Q: The target is an XRE family transcriptional regulator from Lachnospiraceae, or possibly one domain of it: MSSYKKELNDFLREKMRSYRKEHAYSQEHMAEMIRIAPRSYFDQEHGKYGFSALSFVMFLLAFPEEEMMEMLGEIRALLGHTKKDEAARTL

The starting binder is a nanobody: EVQLVESGGGLVQPGGSLRLSCVGSGRASRYGIMGWYRQAPGQEPEFLARILFTIKATYADSVKGRFTISRDLAKSTVYLQMDYLKPEDTAVYYCNAQRVYLKDEAWGQGTQVTVSS

This is the structural model for those sequences.
């Protein structure tokens, strides 16, 4: 897996795990929120494979608008590091 | 709200090492950027290091190669490993947490580091 794919998958996995723990949600609750099977969520949170684009969109939509924009900003800063000028301007 | 508490400061001899810790409480996991700053008496605050999540670290030239920032998201903790310490590193060291898009910040109370014989 290329370094930016690994970074994005690691970010999404950790972001979802942190969100789940912050709210004291079960993995089953997370699965329903992003509309996938519980086994699929378990596998994704344990790193078996990356989250689908649809799972990411459903997760993003769980946030209030300002938190959604924060997560997008985080992703831009994360991936913009491979493009120095964008990362520097974001921070 | 988030609260940041630094620890690990103290007196150390020149050439020695210290590891600072900063524990976040509350919603610390919502802060994508965490970092370290220092301020010596009569000086302006100086940026030292920042890390985006656990992935992308940036350092000030003055500490590059000697200081290492790292973060453990599960423990809500950011670390500053300081090696080859010099008397010039004597300062109060502050932990900082920052939102990437929303720009709000939190600061710790600081921990004193003194490098002297």
């Amino acid at each position: 897996m290329s370094s930016y794919k690994k970074e994005l998958n690691d970010f999404l996995r950790e972001k979802m795990r942190s969100y789940r723990k912050e709210h004291a949600y079960s993995q089953e609750h997370m699965a329903e929120m992003i509309r996938i099977a519980p086994r699929s969520y378990f596998d994704q949170e344990h790193g078996k494979y990356g989250f689908s684009a649809l799972s990411f969109v459903m997760f993003l939509l769980a946030f209030p608008e300002e938190e959604m924009m924060e997560m997008l900003g985080e992703i831009r800063a994360l991936l913009g590091h491979t493009k120095k000028d964008e990362a520097a301007r974001t921070l | 709200e988030v609260q940041l508490v630094e620890s690990g400061g103290g007196l150390v001899q020149p050439g020695g090492s210290l590891r600072l810790s900063c524990v976040g409480s509350g919603r610390a996991s919502r802060y994508g950027i965490m970092g370290w700053y220092r301020q010596a008496p009569g000086q302006e605050p100086e940026f030292l290091a920042r890390i985006l999540f656990t992935i992308k670290a940036t350092y000030a030239d003055s500490v590059k190669g000697r200081f290492t920032i790292s973060r453990d998201l599960a423990k809500s903790t950011v670390y500053l490993q300081m090696d080859y310490l010099k008397p010039e590193d004597t300062a109060v060291y502050y932990c900082n947490a920052q939102r990437v898009y929303l720009k709000d910040e939190a600061w710790g109370q600081g921990t004193q580091v003194t490098v002297s014989s």

Where do they meet?

A: On a largely helical, glutamate-rich surface that includes the target's F11, E14, E22 and the stretch from E66 to L78. Nanobody numbering is sequential, not an antibody scheme. Every structure and outcome here is computed, with no experimental check. Each candidate is built from and compared with the reference, the best design so far, which stays unless I say otherwise.

Q: In the binder's CDR3, R99 forms salt bridges with target E67 and E70, while K103 grazes T90. True or false: R99I/K103N boosts predicted affinity.

A: False; it falls sharply. The candidate cannot be placed reliably on the target. Losing the salt bridges is a plausible cause, though the substitutions come together.

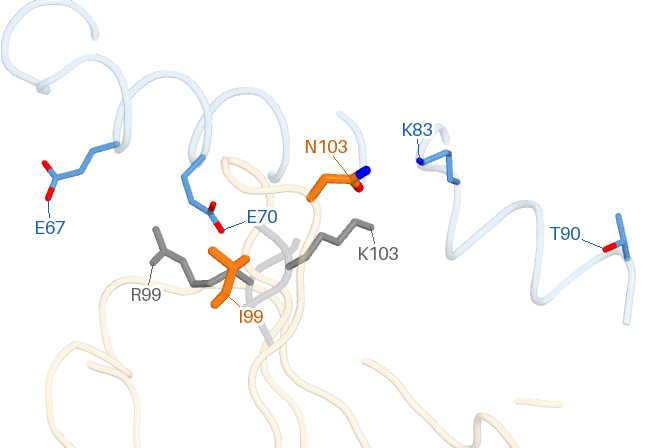
R99I/K103N near target E67, E70 and T90, with old side chains gray, new ones orange and target residues blue. Each close-up shows one of several predicted models, with close polar atoms joined by dashes; the text follows the consensus of the predictions, so the two can differ.

Q: In CDR2, I55 and K56 rest on target L78, and Y101 in CDR3 lies against M69 and E70. Is predicted binding enhanced by I55V/K56R/Y101R?

A: Yes, and this becomes the reference. V55 and R56 touch the target only lightly. R101 keeps the tyrosine's contacts, including a backbone hydrogen bond to E70, and also reaches G73. Extra positive charge may suit this acidic surface, but no single substitution can take the credit.

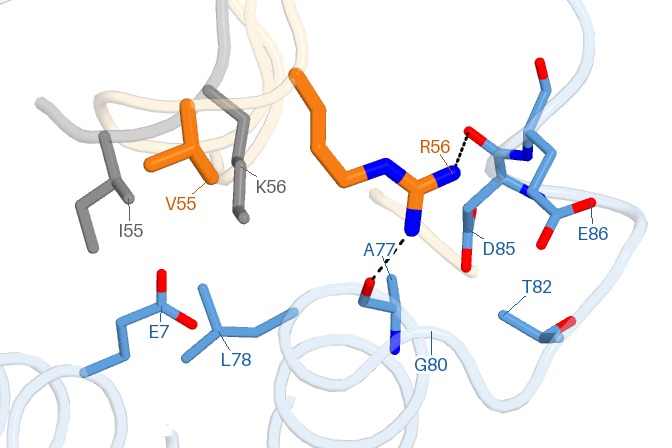
K56R and I55V near target E7, A77, L78 and G80.

Q: Binder R56 brushes A77 and G80. V100 sits on G73 and E74, L102 on E66 and E70, and both backbones hydrogen-bond to E70. Does R56N/V100N/L102K tighten or loosen the modelled complex?

A: It loosens it greatly, leaving no dependable binding position. Making both nonpolar CDR3 side chains polar may spoil their fit against the helix.

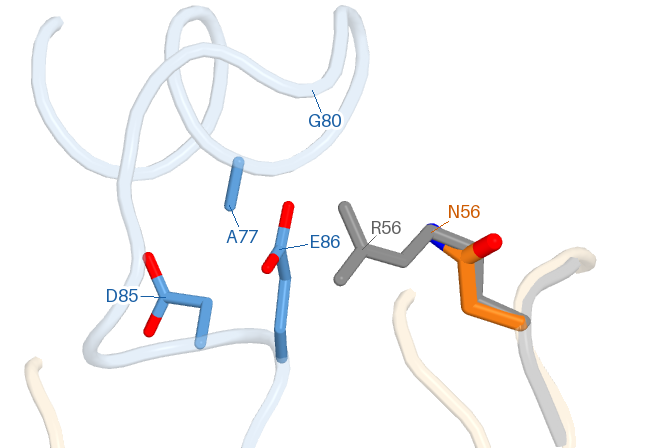
R56N laid onto the reference's pose, near target A77, G80, D85 and E86.

Q: F53 in CDR2 contacts target F11 and E74, R99 pairs with E67 and E70, and L102 meets E66 and E70. What happens to predicted binding with F53G/R99S/L102Y?

A: It decreases, and the binder shifts. G53 hardly reaches E74, S99 offers a hydrogen bond to E70 in place of salt bridges, and Y102 lies on E66 and M69. New contacts elsewhere apparently cannot offset the losses.

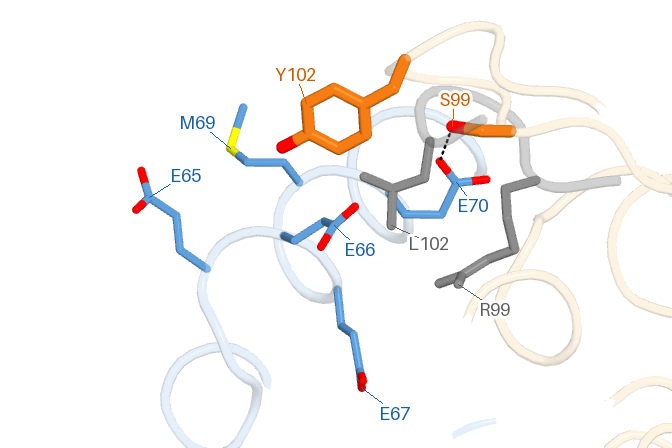
L102Y and R99S near target E66, E67, M69 and E70.

Q: S29 in CDR1 only skims target K15 and S18. True or false: S29Y raises predicted affinity.

A: True, and it is carried into the reference. Y29 lies along K15, S18, Y19 and E22, hydrogen-bonding to E22 and, through its backbone, to K15. The ring probably covers helix surface that serine is too small to reach.

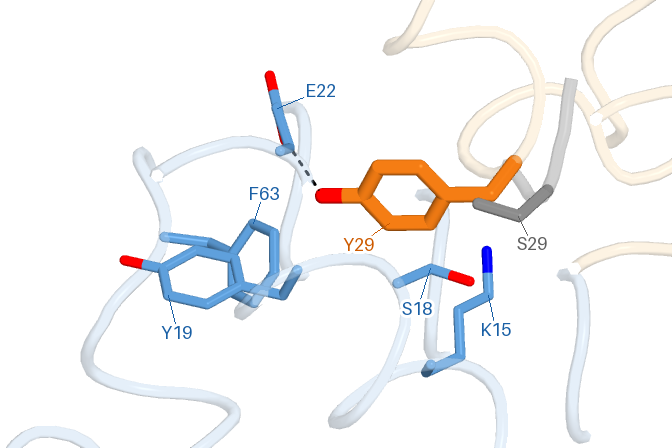
S29Y beside target K15, S18, Y19 and E22.

Q: Back to R99 and its salt bridges with E67 and E70. Does R99N alone enhance predicted binding?

A: No, it is greatly diminished. N99 still touches E70, but the bridges vanish, and binder Y29 loses Y19. A short, neutral amide seems a poor substitute for arginine between these glutamates.

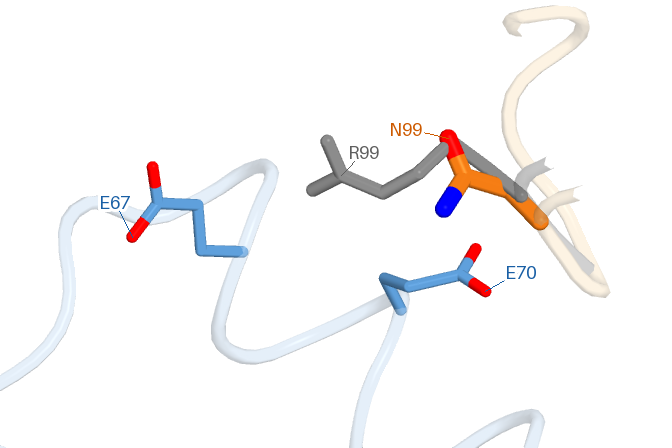
R99N beside target E67 and E70.

Q: R50 in CDR2 makes glancing contact with target L91. Does R50F tighten or loosen the modelled complex?

A: Neither; it is about the same, so R50 stays. F50 merely brushes A87 and L91, which suggests this position contributes little.

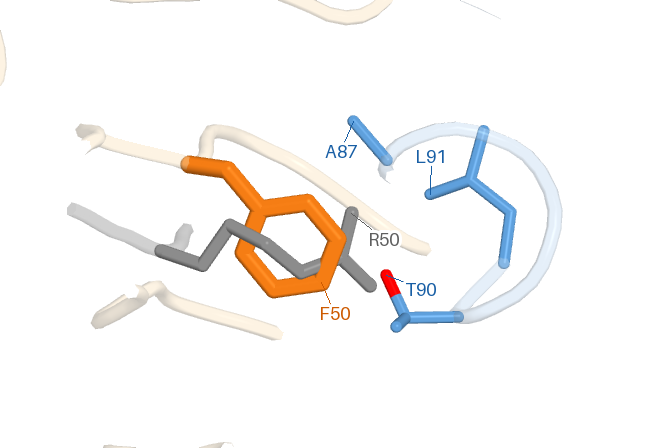
R50F near target A87, T90 and L91.

Q: Binder F53 now rests on D10 and F11, R56 is near the like-charged R89, and R101 covers M69, E70 and G73. What does F53Y/R56P/R101Y do to predicted binding?

A: It decreases steeply. Y53 keeps only F11, P56 has no lasting contact, Y101 misses G73, and Y29 lets go of K15. Any relief from repulsion by R89 seems outweighed by these losses.

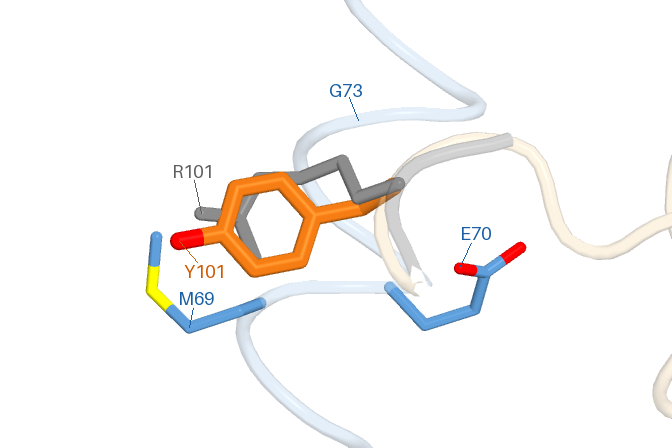
R101Y beside target M69, E70 and G73.

Q: R27 in CDR1 forms a salt bridge with E22, L52 in CDR2 sits on A77, and R56 neighbors R89. True or false: R27L/L52Y/R56T boosts predicted affinity.

A: False; it drops a long way. L27 still touches E22, and Y52 and T56 meet H81. However, both R27's and R30's salt bridges to E22 are gone, which may explain part of the drop.

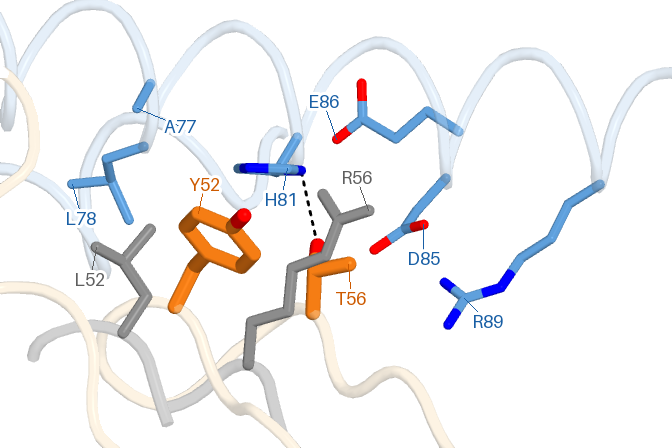
R56T and L52Y near target A77, H81 and R89.

Q: R30 in CDR1 pairs with target E22 and E67 and leans on F63. Is predicted binding enhanced by R30D?

A: No, diminished. D30 puts negative charge near E22, the binder moves, and Y29 loses Y19 and E22. Trading attraction for repulsion is the likely cause.

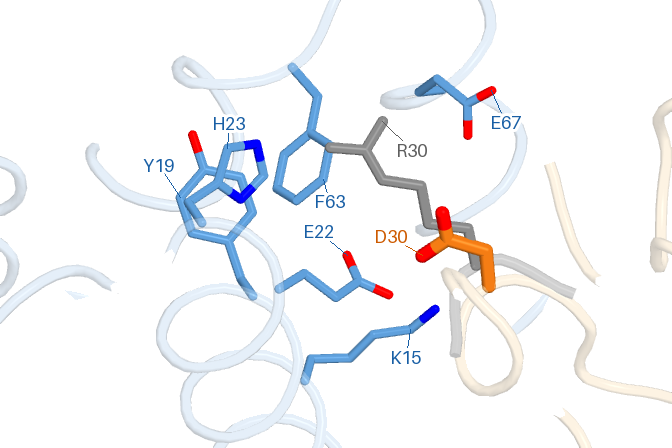
R30D near target E22, F63 and E67.

Q: R30 bridges E22 and E67, F53 covers D10 and F11, and V100 sits on G73 and E74. Does R30I/F53Q/V100Y tighten or loosen the modelled complex?

A: It loosens it considerably, and the pose changes. Q53 hydrogen-bonds to E74 and Y100 extends to A77, but I30 only grazes K15, and L102 no longer rests against E70. The lost salt bridges may outweigh the additions.

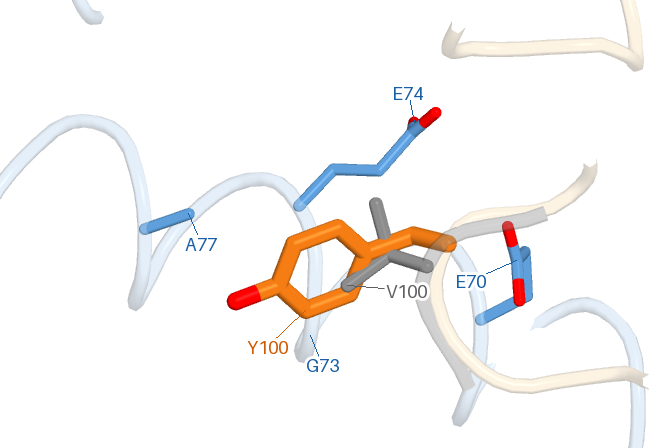
V100Y beside target E70, G73, E74 and A77.

Q: T58 in CDR2 has no consistent contact, F53 meets D10 and F11, and R99 pairs with E67 and E70. What happens to predicted binding with F53L/T58Q/R99N?

A: It decreases heavily. L53 retains only F11, Q58 skims L91, and N99 lacks the salt bridges. R99N does heavy damage by itself, so this says little about the other substitutions.

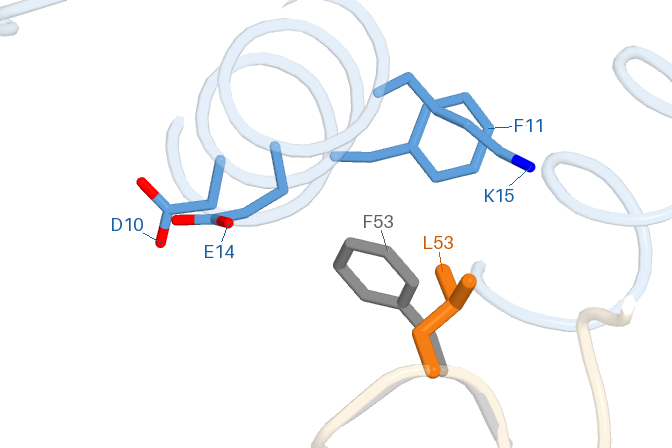
F53L near target D10, F11, E14 and K15.

Q: Binder R30 pairs with E22 and E67, and R99 with E67 and E70. True or false: R30Y/R99K raises predicted affinity.

A: False; it goes far down. Y30 hydrogen-bonds to E22 and keeps F63, and K99 touches E70, but neither forms a salt bridge. Position 99 may need arginine's reach and geometry as well as its charge, though R30Y clouds that reading.

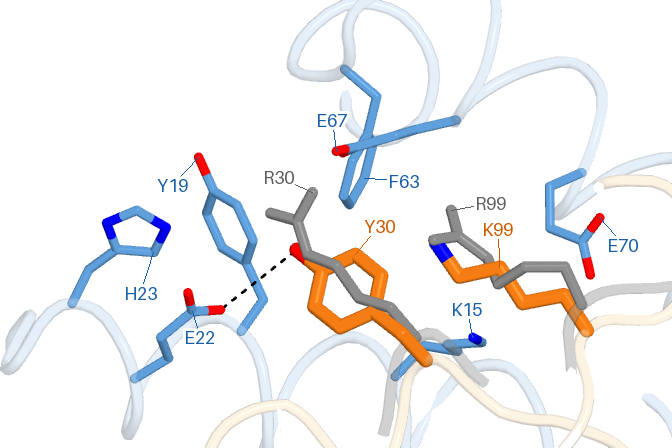
R30Y and R99K near target E22, F63, E67 and E70.

Q: Binder Y29 spans K15, S18, Y19 and E22, while F53 lies on D10 and F11. Does Y29V/F53Y enhance predicted binding?

A: No, it is much diminished, with a shifted pose. Y53 gains hydrogen bonds to K15 and E74, but V29 retains only S18. Valine is probably too small to replace the ring.

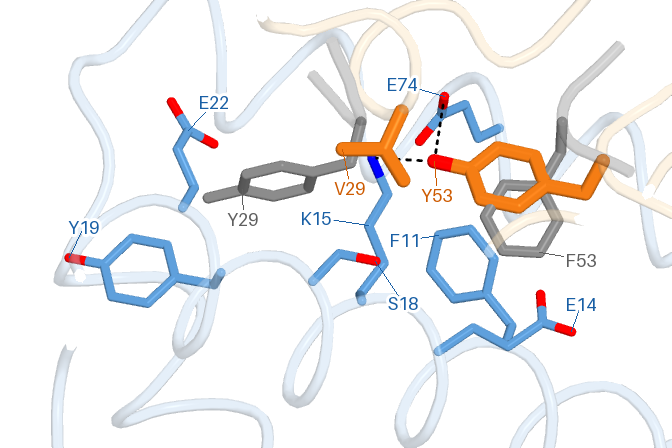
Y29V and F53Y near target F11, K15, S18 and E74.

Q: G26 in CDR1 lightly touches E22, and R30 bridges E22 and E67. Does G26S/R30S tighten or loosen the modelled complex?

A: It loosens it, and the binder repositions. S26 touches E22 just as lightly, while S30 only brushes K15, E70 and E74. The missing salt bridges are the likelier cause.

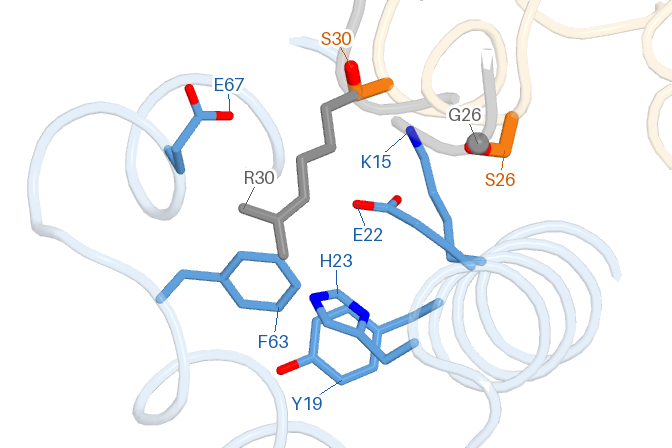
R30S and G26S near target K15, E22 and E67.

Q: Y29 runs from K15 to E22, F53 meets D10 and F11, and R101 covers M69, E70 and G73. What does Y29H/F53Y/R101S do to predicted binding?

A: It decreases markedly, and the pose moves. H29 holds only E22, S101 only E70, and R30 loses its bridge to E67. Y53 hydrogen-bonds to K15, but that apparently cannot make up for the thinner contact elsewhere.

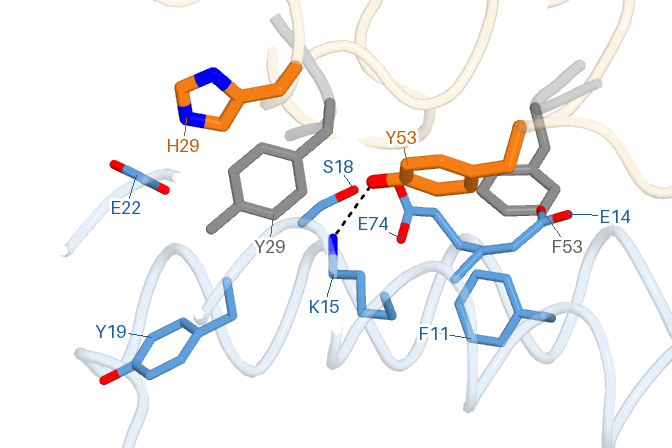
F53Y and Y29H near target F11, E14, K15 and E22.

Q: Y31 in CDR1 makes only faint contact with target E74. True or false: Y31N boosts predicted affinity.

A: False; it plunges. N31 hydrogen-bonds to K15, but the binder shifts and Y29 loses K15 and S18. Y31 may support the loop's shape, so a residue with little direct contact can still matter.

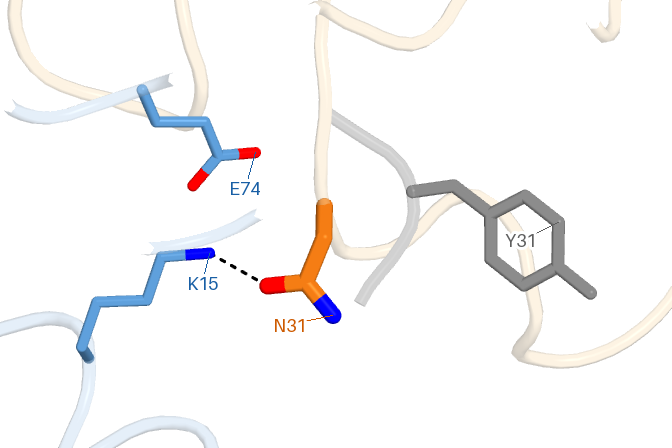
Y31N near target K15 and E74.

Q: Binder G26 grazes E22, and A57 in CDR2 has no regular contact. Is predicted binding enhanced by G26S/A57P?

A: Yes, and both join the reference. The contacts don't explain it: S26 still just grazes E22, and P57 makes no lasting contact. Both substitutions restrict backbone motion, so steadier loops are one possibility.

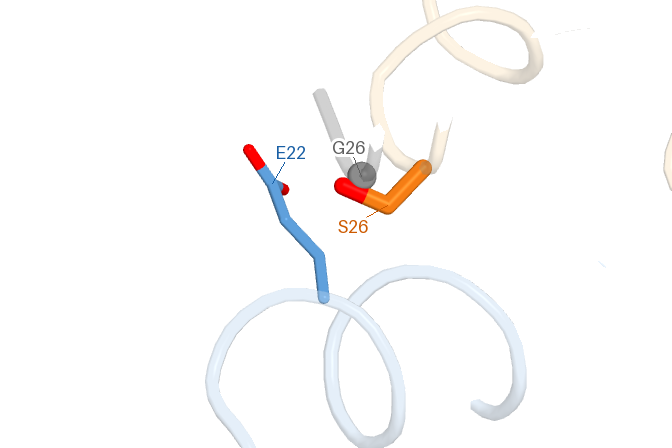
G26S near target E22.

Q: Binder Y29 lies along K15, S18, Y19 and E22, hydrogen-bonding to K15 and E22. Does Y29L tighten or loosen the modelled complex?

A: It loosens it greatly. L29 meets E14, K15 and S18 and keeps the backbone bond to K15, but misses Y19 and E22, while R30 loses its bridge to E67. Nonpolar bulk alone seems insufficient, since tyrosine also offers length and a hydroxyl.

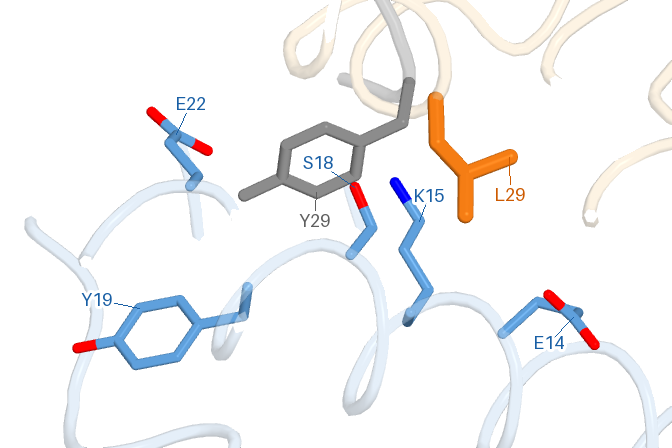
Y29L beside target E14, K15, S18, Y19 and E22.

Q: Which design is best overall?

A: The one carrying G26S/S29Y/I55V/K56R/A57P/Y101R. It has a confidently modelled interface and is predicted to bind far better than the start: EVQLVESGGGLVQPGGSLRLSCVGSSRAYRYGIMGWYRQAPGQEPEFLARILFTVRPTYADSVKGRFTISRDLAKSTVYLQMDYLKPEDTAVYYCNAQRVRLKDEAWGQGTQVTVSS

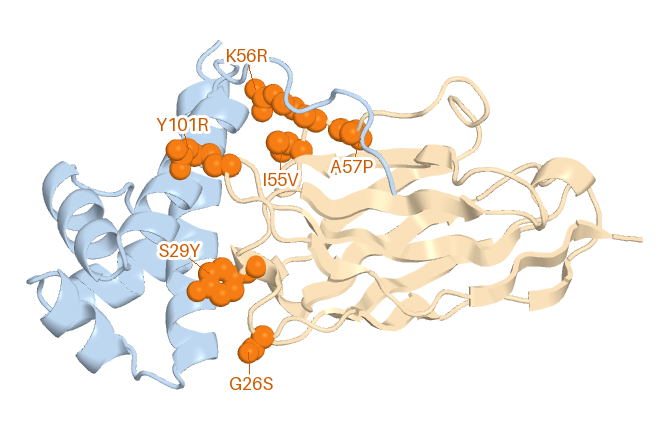
The final complex, with the target pale blue, the binder pale orange and side chains that differ from the start as orange spheres.

Q: What does this target want from a binder?

A: The predictions favor arginines facing its glutamates, with R30 pairing with E22 and E67, and R99 with E67. R27 also pairs with E22, and in the best design R56 reaches E7. At position 29 they favor tyrosine, lying along the helix from K15 to E22.

In CDR3, V100, R101 and L102 fit against the helix from E66 to E74, with their backbones hydrogen-bonded to E70. Nonpolar side chains complete the interface: F53 on D10, F11 and E14, L52 on A77, and framework L73 on E14. These preferences are less certain, because none is tested alone.

The predictions disfavor removing or reversing the charge at 30, replacing arginine at 99, putting smaller side chains at 29, and swapping Y31 for asparagine. New hydrogen bonds do not rescue the candidates that give up these features.